# Side-chain recognition between a minibinder and kinesin light chain

The target is kinesin light chain from Rotaria, possibly a single domain of the protein.

Target sequence: MALVIFQKHRPLDHPDLGIAHNSIGSVYGSLGEHDLAMEHFNLSLKIYKKSLPPEHPHVAMTLENMGLAHEDNDDLEQALVFYKKAASIFRHCLPLTHPRVIEIESDVQRILSSLK

Starting binder, a 74-residue minibinder: MTVLEYLILRFIQFQEYARRKIREMRDKGSSTEEIVRMYLEARRRLYESIKDYFGGDEEAFLSFVDYVSRYVRQ

The site is largely helical. Its nonpolar stretch, formed by target Ala20, Ile24, Val27, Tyr28 and Leu31, meets binder helices 1 and 2, with the acidic target residues Asp16 and Glu33 at either end. Binder helix 3 and the tail after it lie against target Met61, Glu64, Leu68, Arg100 and Glu103.

All structures and binding effects described here are calculated, and none is measured. Mutations are always in the binder, and each mutant is compared with the parent sequence, the best design up to that point.

## 1. I22F, R23E, R70Y, R73T

Binder Ile22 rests on target Ile24, Val27 and Tyr28, Arg23 on target Leu31, and Arg73 on target Leu68. Binder Arg70 forms salt bridges with target Glu64, Glu103 and Asp107, close to the like charge of Arg100.

Predicted affinity is far lower, and the mutant cannot be placed reliably on the target. Lost charge pairing and added bulk are both plausible causes, but their effects cannot be separated.

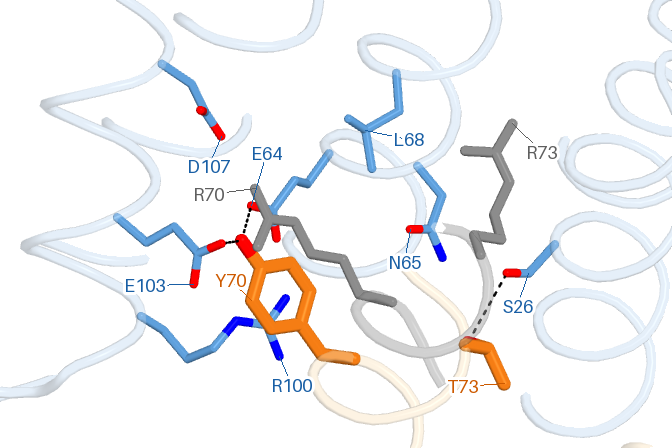
R70Y and R73T near target Glu64, Leu68, Arg100 and Glu103, with old side chains in gray, new ones in orange and target residues in blue. The close-ups each come from a single predicted structure, whose polar contacts are dashed; a bond that most other predictions lack is treated as absent in the text.

## 2. I22F

Only binder Ile22 changes, at its seat on target Ile24, Val27 and Tyr28.

This is enough to lower predicted affinity sharply. Phe22 touches the same residues, and binder Ile35 gains target Tyr28. However, binder Val36 and Leu40 lose target Ile24 and Ala20, and binder Arg19 loses its hydrogen bond to the backbone of target Ser30. The rigid ring probably fits poorly and disturbs the packing around it.

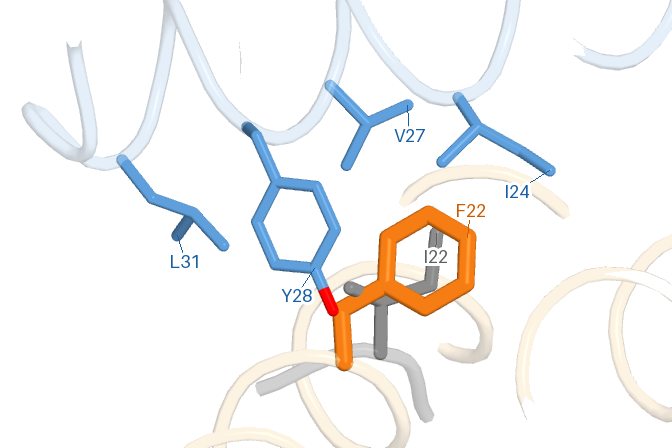
I22F with target Ile24, Val27, Tyr28 and Leu31.

## 3. I22L

Binder Ile22, against target Ile24, Val27 and Tyr28, is exchanged for its isomer.

Predicted affinity is higher, and I22L enters the parent sequence. Leu22 keeps these partners and adds a backbone hydrogen bond to target Tyr28. Binder Val36 moves from target Ile24 to His21, and binder Arg19 gives up its bond to the target Ser30 backbone. Leucine branches farther from the main chain than isoleucine, a shape that seems to suit this nonpolar patch.

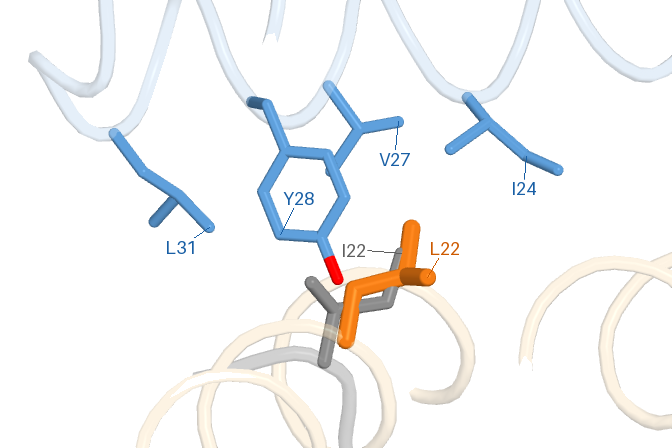
I22L with target Ile24, Val27, Tyr28 and Leu31.

## 4. L22I, L62E, D66Y, R73N

Binder Leu22 reverts to isoleucine. Of the other binder residues, Leu62 grazes target Ile19, Asp66 lies on target Met61, and Arg73 contacts target Leu68 while hydrogen-bonding to Asn65.

The mutant has lower predicted affinity. Tyr66 reaches target Met61 and Phe90, but Asn73 only brushes target Ser26 and the backbone bond at position 22 disappears. The binder shifts, breaking the salt bridge from its Arg43 to target Asp16. The reversion probably contributes, although the other mutations may too.

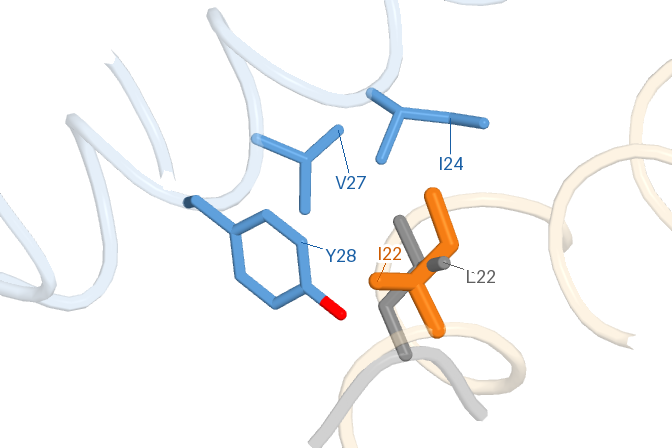
L22I with target Ile24, Val27 and Tyr28.

## 5. L22R, E33D, R37K, L40F

Binder Leu22 occupies the nonpolar patch, Arg37 touches target Leu3, and Leu40 covers target Ala20. The binder's Glu33 has no stable partner on the target.

Predicted affinity falls steeply, with no trustworthy binding mode. Burying a charge at position 22 is a likely cost, and Phe40 could crowd the neighboring helix, but neither is tested alone.

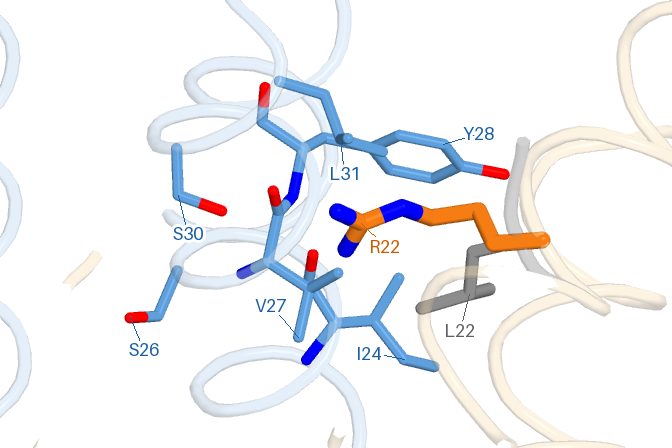
L22R laid onto the parent's pose, with target Ile24, Val27, Tyr28 and Leu31.

## 6. R37E, Y39E, L40E, E41R

In binder helix 2, Tyr39 lies across target Ala20, Ser23 and Ile24 and hydrogen-bonds to Ser23, while Leu40 meets Ala20. Binder Arg37 touches target Leu3, which Glu41 only skims.

No convincing complex emerges, and predicted affinity is much lower. Glutamates at 39 and 40 would put negative charge on a mostly nonpolar surface near target Asp16, which may explain the loss.

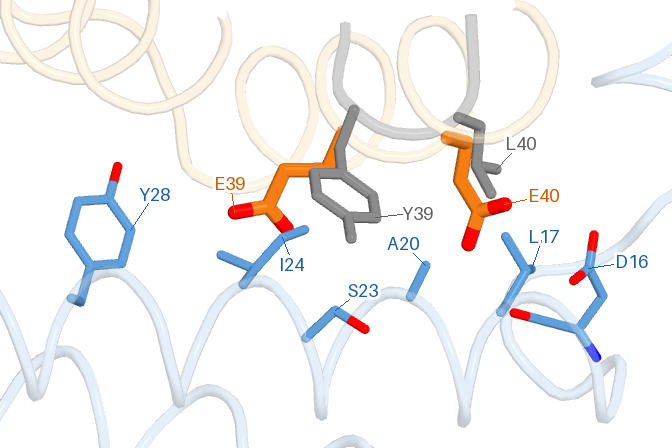
Y39E and L40E laid onto the parent's pose, with target Asp16, Leu17, Ala20, Ser23 and Ile24.

## 7. T32I

Binder Thr32 makes only glancing contact with target His21, His40 and Leu43.

Predicted affinity is essentially unchanged, and the parent sequence stands. Ile32 settles against target Glu39 and His40, and binder Ile35 gains target Tyr28. A nonpolar side chain may earn little against this polar rim.

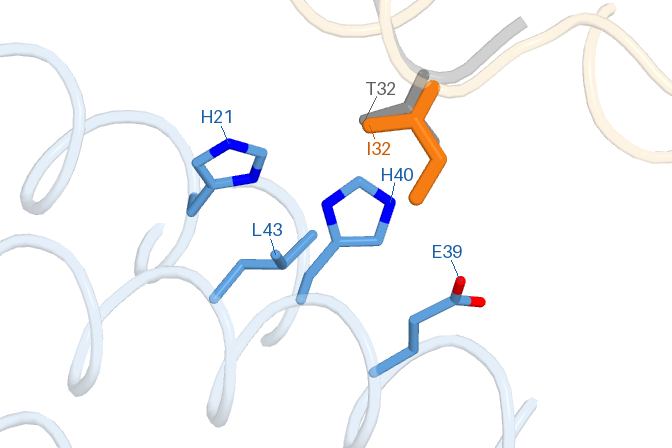
T32I with target His21, Glu39, His40 and Leu43.

## 8. R23Y

Binder Arg23 leans on target Leu31.

With tyrosine here, predicted affinity is far lower and the binder's placement becomes uncertain. A broad, rigid ring may not fit where the slender arginine chain does, but there are no reliable contacts to confirm this.

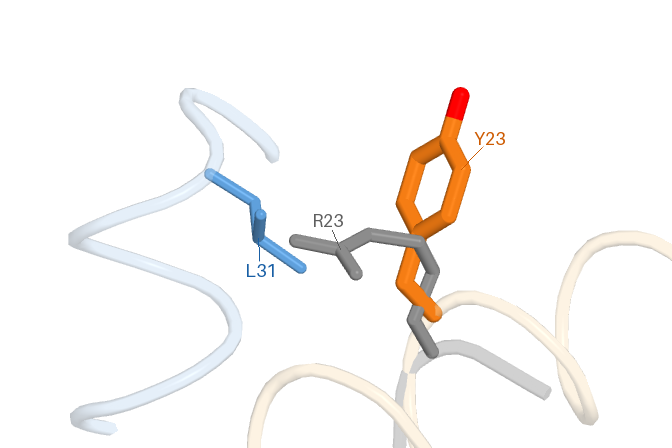
R23Y with target Leu31.

## 9. R37H

Binder Arg37 touches target Leu3, outside the main site.

The mutation leaves predicted affinity about level and is not kept. His37 has no lasting contact with the target, suggesting that Leu3 contributes little.

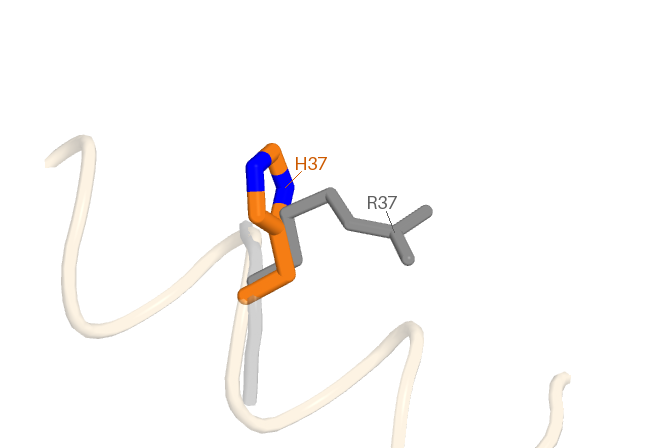
R37H, with the old binder laid onto the new pose and no target residue close enough to be drawn.

## 10. R19N, R37H, D66Y, R70H

Binder Arg19 spans target Val27 and Leu31 and hydrogen-bonds to Ser30. Binder Arg37 touches target Leu3, Asp66 meets target Met61, and Arg70 pairs with target Glu64 and Glu103 while lying against Arg100.

A large drop in predicted affinity follows, and the binder changes position. Asn19 scarcely reaches target Val27, Tyr66 stays on Met61, and His70 has a hydrogen bond to Glu103 in place of the salt bridges. Since R37H is neutral alone, suspicion falls on the other mutations, including the shortening at 19 and 70.

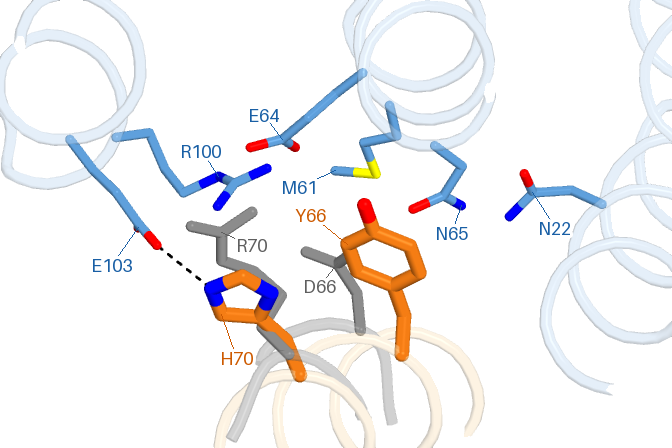
R70H and D66Y with target Met61, Glu64, Asn65, Arg100 and Glu103.

## 11. Q13E, R19K, T32I, Y71K

Binder Gln13 has no steady target contact, and Thr32 sits at the rim. Binder Arg19 engages target Val27, Ser30 and Leu31, and Tyr71 hydrogen-bonds to target Glu103.

Predicted affinity holds about steady, so the parent sequence is retained. Lys19 keeps only target Val27, Ile32 meets target Leu43, and Lys71 forms a salt bridge with target Glu103. Glu13 remains unengaged. The gains and losses may cancel, or all may be small.

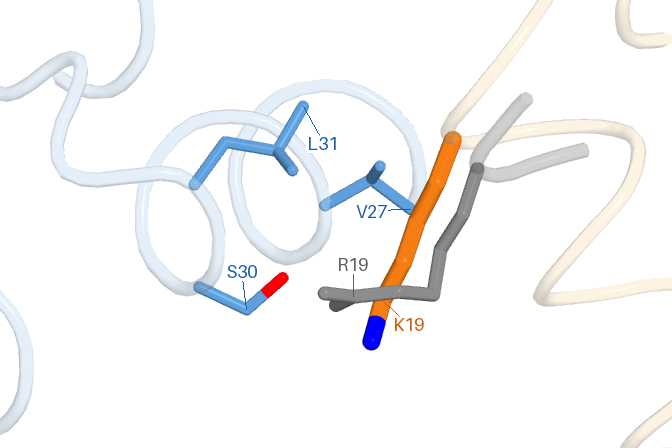
R19K with target Val27, Ser30 and Leu31.

## 12. A18V, R19K, R26K, I35V

Binder Ala18 has no regular target contact, whereas Arg19 engages target Val27, Ser30 and Leu31. Binder Arg26 lies against target Leu36 and forms a salt bridge with target Glu33, and Ile35 touches target Ile24.

Predicted affinity is higher, and all four mutations join the parent sequence. Val18 now reaches target Val27, and Lys19 covers Val27 and Leu31 without the Ser30 bond. Lys26 and Val35 preserve their predecessors' contacts. Binder Val36 loosens from target His21, and the backbone bond of Leu22 is lost, so that bond appears dispensable. Fuller packing around target Val27 is a reasonable explanation, though no mutation can be credited individually.

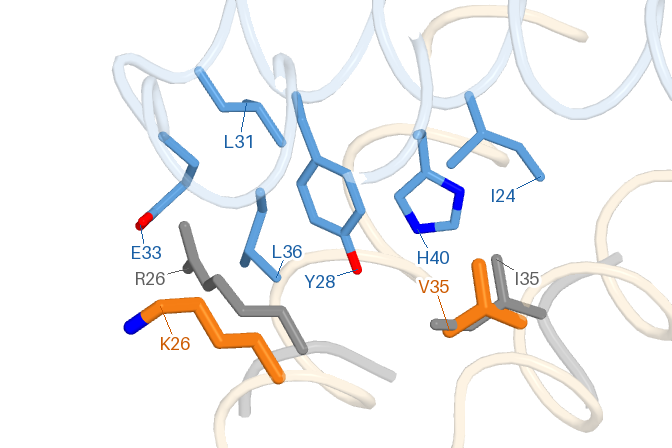
R26K and I35V with target Ile24, Tyr28, Leu31, Glu33 and Leu36.

## 13. R23V

The residue replaced is binder Arg23, still resting on target Leu31.

There is little difference in predicted affinity, and arginine stays. Val23 also contacts target Leu31. Taken with R23Y, this suggests that the position needs a modest nonpolar contact, can do without charge and accommodates a ring poorly.

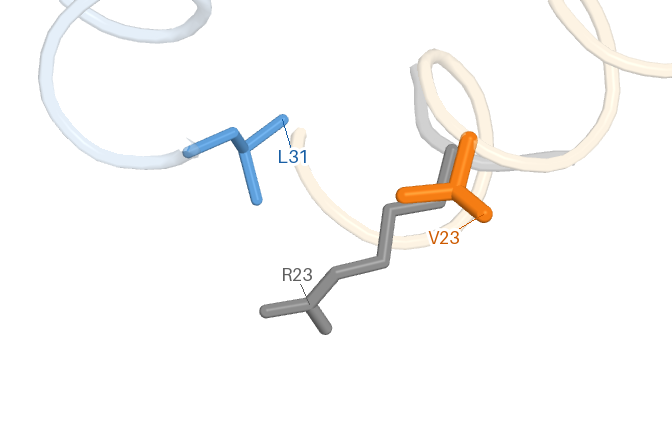
R23V with target Leu31.

## 14. K26A, V35L, V36T, R70A

Binder Lys26 pairs with target Glu33 and touches target Leu36, while Val35 meets target Ile24. Binder Val36 skims target Leu17, His21 and Ile24, and Arg70 now lies against target Arg100.

The mutant has much lower predicted affinity and no well-defined pose. The alanines remove long side chains at widely separated parts of the interface, which could be responsible, as could the changes in helix 2.

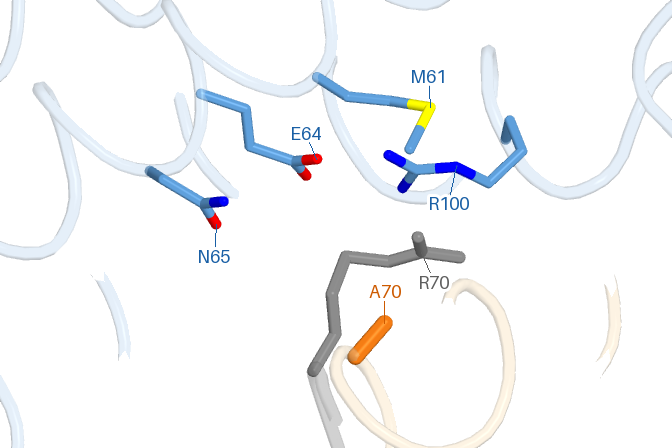
R70A laid onto the parent's pose, with target Met61, Glu64, Asn65 and Arg100.

## 15. Q15L

Binder Gln15 just brushes target Val27.

Leucine leaves predicted affinity much as it was and is not adopted. Its contact with target Val27 is equally faint, so the position is probably too distant for added hydrophobicity to matter.

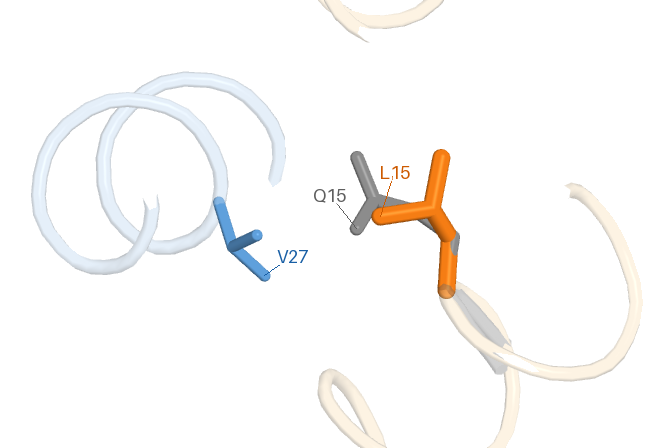
Q15L with target Val27.

## 16. L22M, V36P, R43Q, L62Y

Binder Leu22 sits on target Ile24, Val27 and Tyr28, and Val36 grazes target Leu17, His21 and Ile24. Binder Arg43 forms a salt bridge with target Asp16, which Leu62 lightly touches.

Predicted affinity is markedly lower. Met22 retains the patch, Pro36 meets target His21 and Ile24, and Tyr62 reaches target Met1. Gln43 loses the salt bridge, and the binder shifts, taking its Arg23 off target Leu31. The missing charge pair and a proline within helix 2 are both plausible causes.

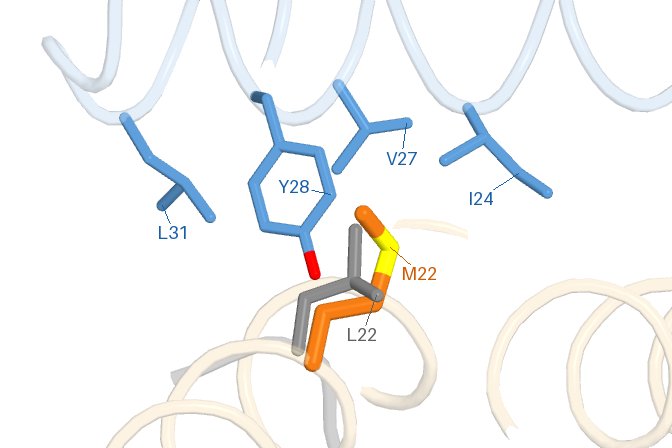
L22M with target Ile24, Val27, Tyr28 and Leu31.

## 17. V18M, K26M, V36I, D66I

Binder Val18 touches target Val27, and Lys26 engages target Glu33 and Leu36. Binder Val36 has only light contacts, and Asp66 rests on target Met61.

Predicted affinity is about the same, and the parent sequence remains. Met18 keeps target Val27, while Met26 loses the salt bridge but adds target Tyr28. Ile36 sits against target Leu17, His21 and Ile24, and Ile66 against target Ile19, His58 and Met61. In the shifted pose, binder Arg70 pairs with target Glu64 and Asp107, but binder Leu22, Arg23 and Leu40 lose target Ile24, Leu31 and Ala20, respectively. The new contacts seem to offset the lost ones.

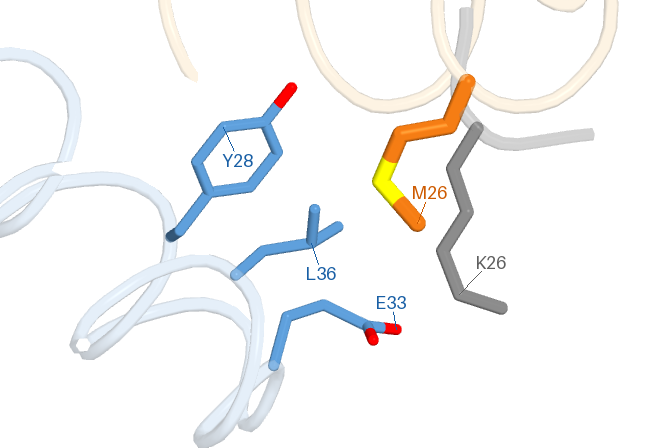
K26M with target Tyr28, Glu33 and Leu36.

## The final design and what the target favors

The best design is mutant 12, which carries A18V, R19K, I22L, R26K and I35V. Its predicted affinity is far higher than that of the starting binder, and its interface is modelled with confidence.

Final sequence: MTVLEYLILRFIQFQEYVKRKLREMKDKGSSTEEVVRMYLEARRRLYESIKDYFGGDEEAFLSFVDYVSRYVRQ

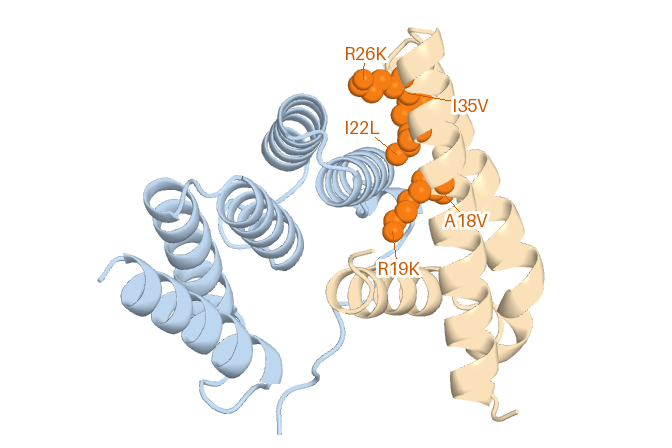
The final complex, with the target in pale blue, the binder in pale orange and side chains that differ from the start as orange spheres.

The predictions favor well-fitted aliphatic packing on target Ile24, Val27, Tyr28 and Leu31. The clearest preference is for leucine at binder position 22. Around it, the favored combination has valines at 18 and 35, a long chain such as lysine at 19, and arginine or valine at 23. Binder Tyr39 and Leu40 extend the packing to target Ala20, with Tyr39 hydrogen-bonding to target Ser23.

At the margins, binder Lys26 and Arg43 complement target Glu33 and Asp16, although methionine at 26 is tolerated alongside other changes. Binder Asp66, Arg70, Tyr71 and Arg73 cover target Met61, Arg100, Glu103 and Leu68, and their individual importance is unresolved. The single mutations at binder positions 15, 32 and 37 offer no predicted gain.

The predictions argue most directly against aromatic rings at binder positions 22 and 23. With less certainty, because these changes occur only in combinations, they also disfavor charge at 22, 39 or 40, proline in helix 2, loss of the charge at 43, and short side chains at 19, 26 or 70.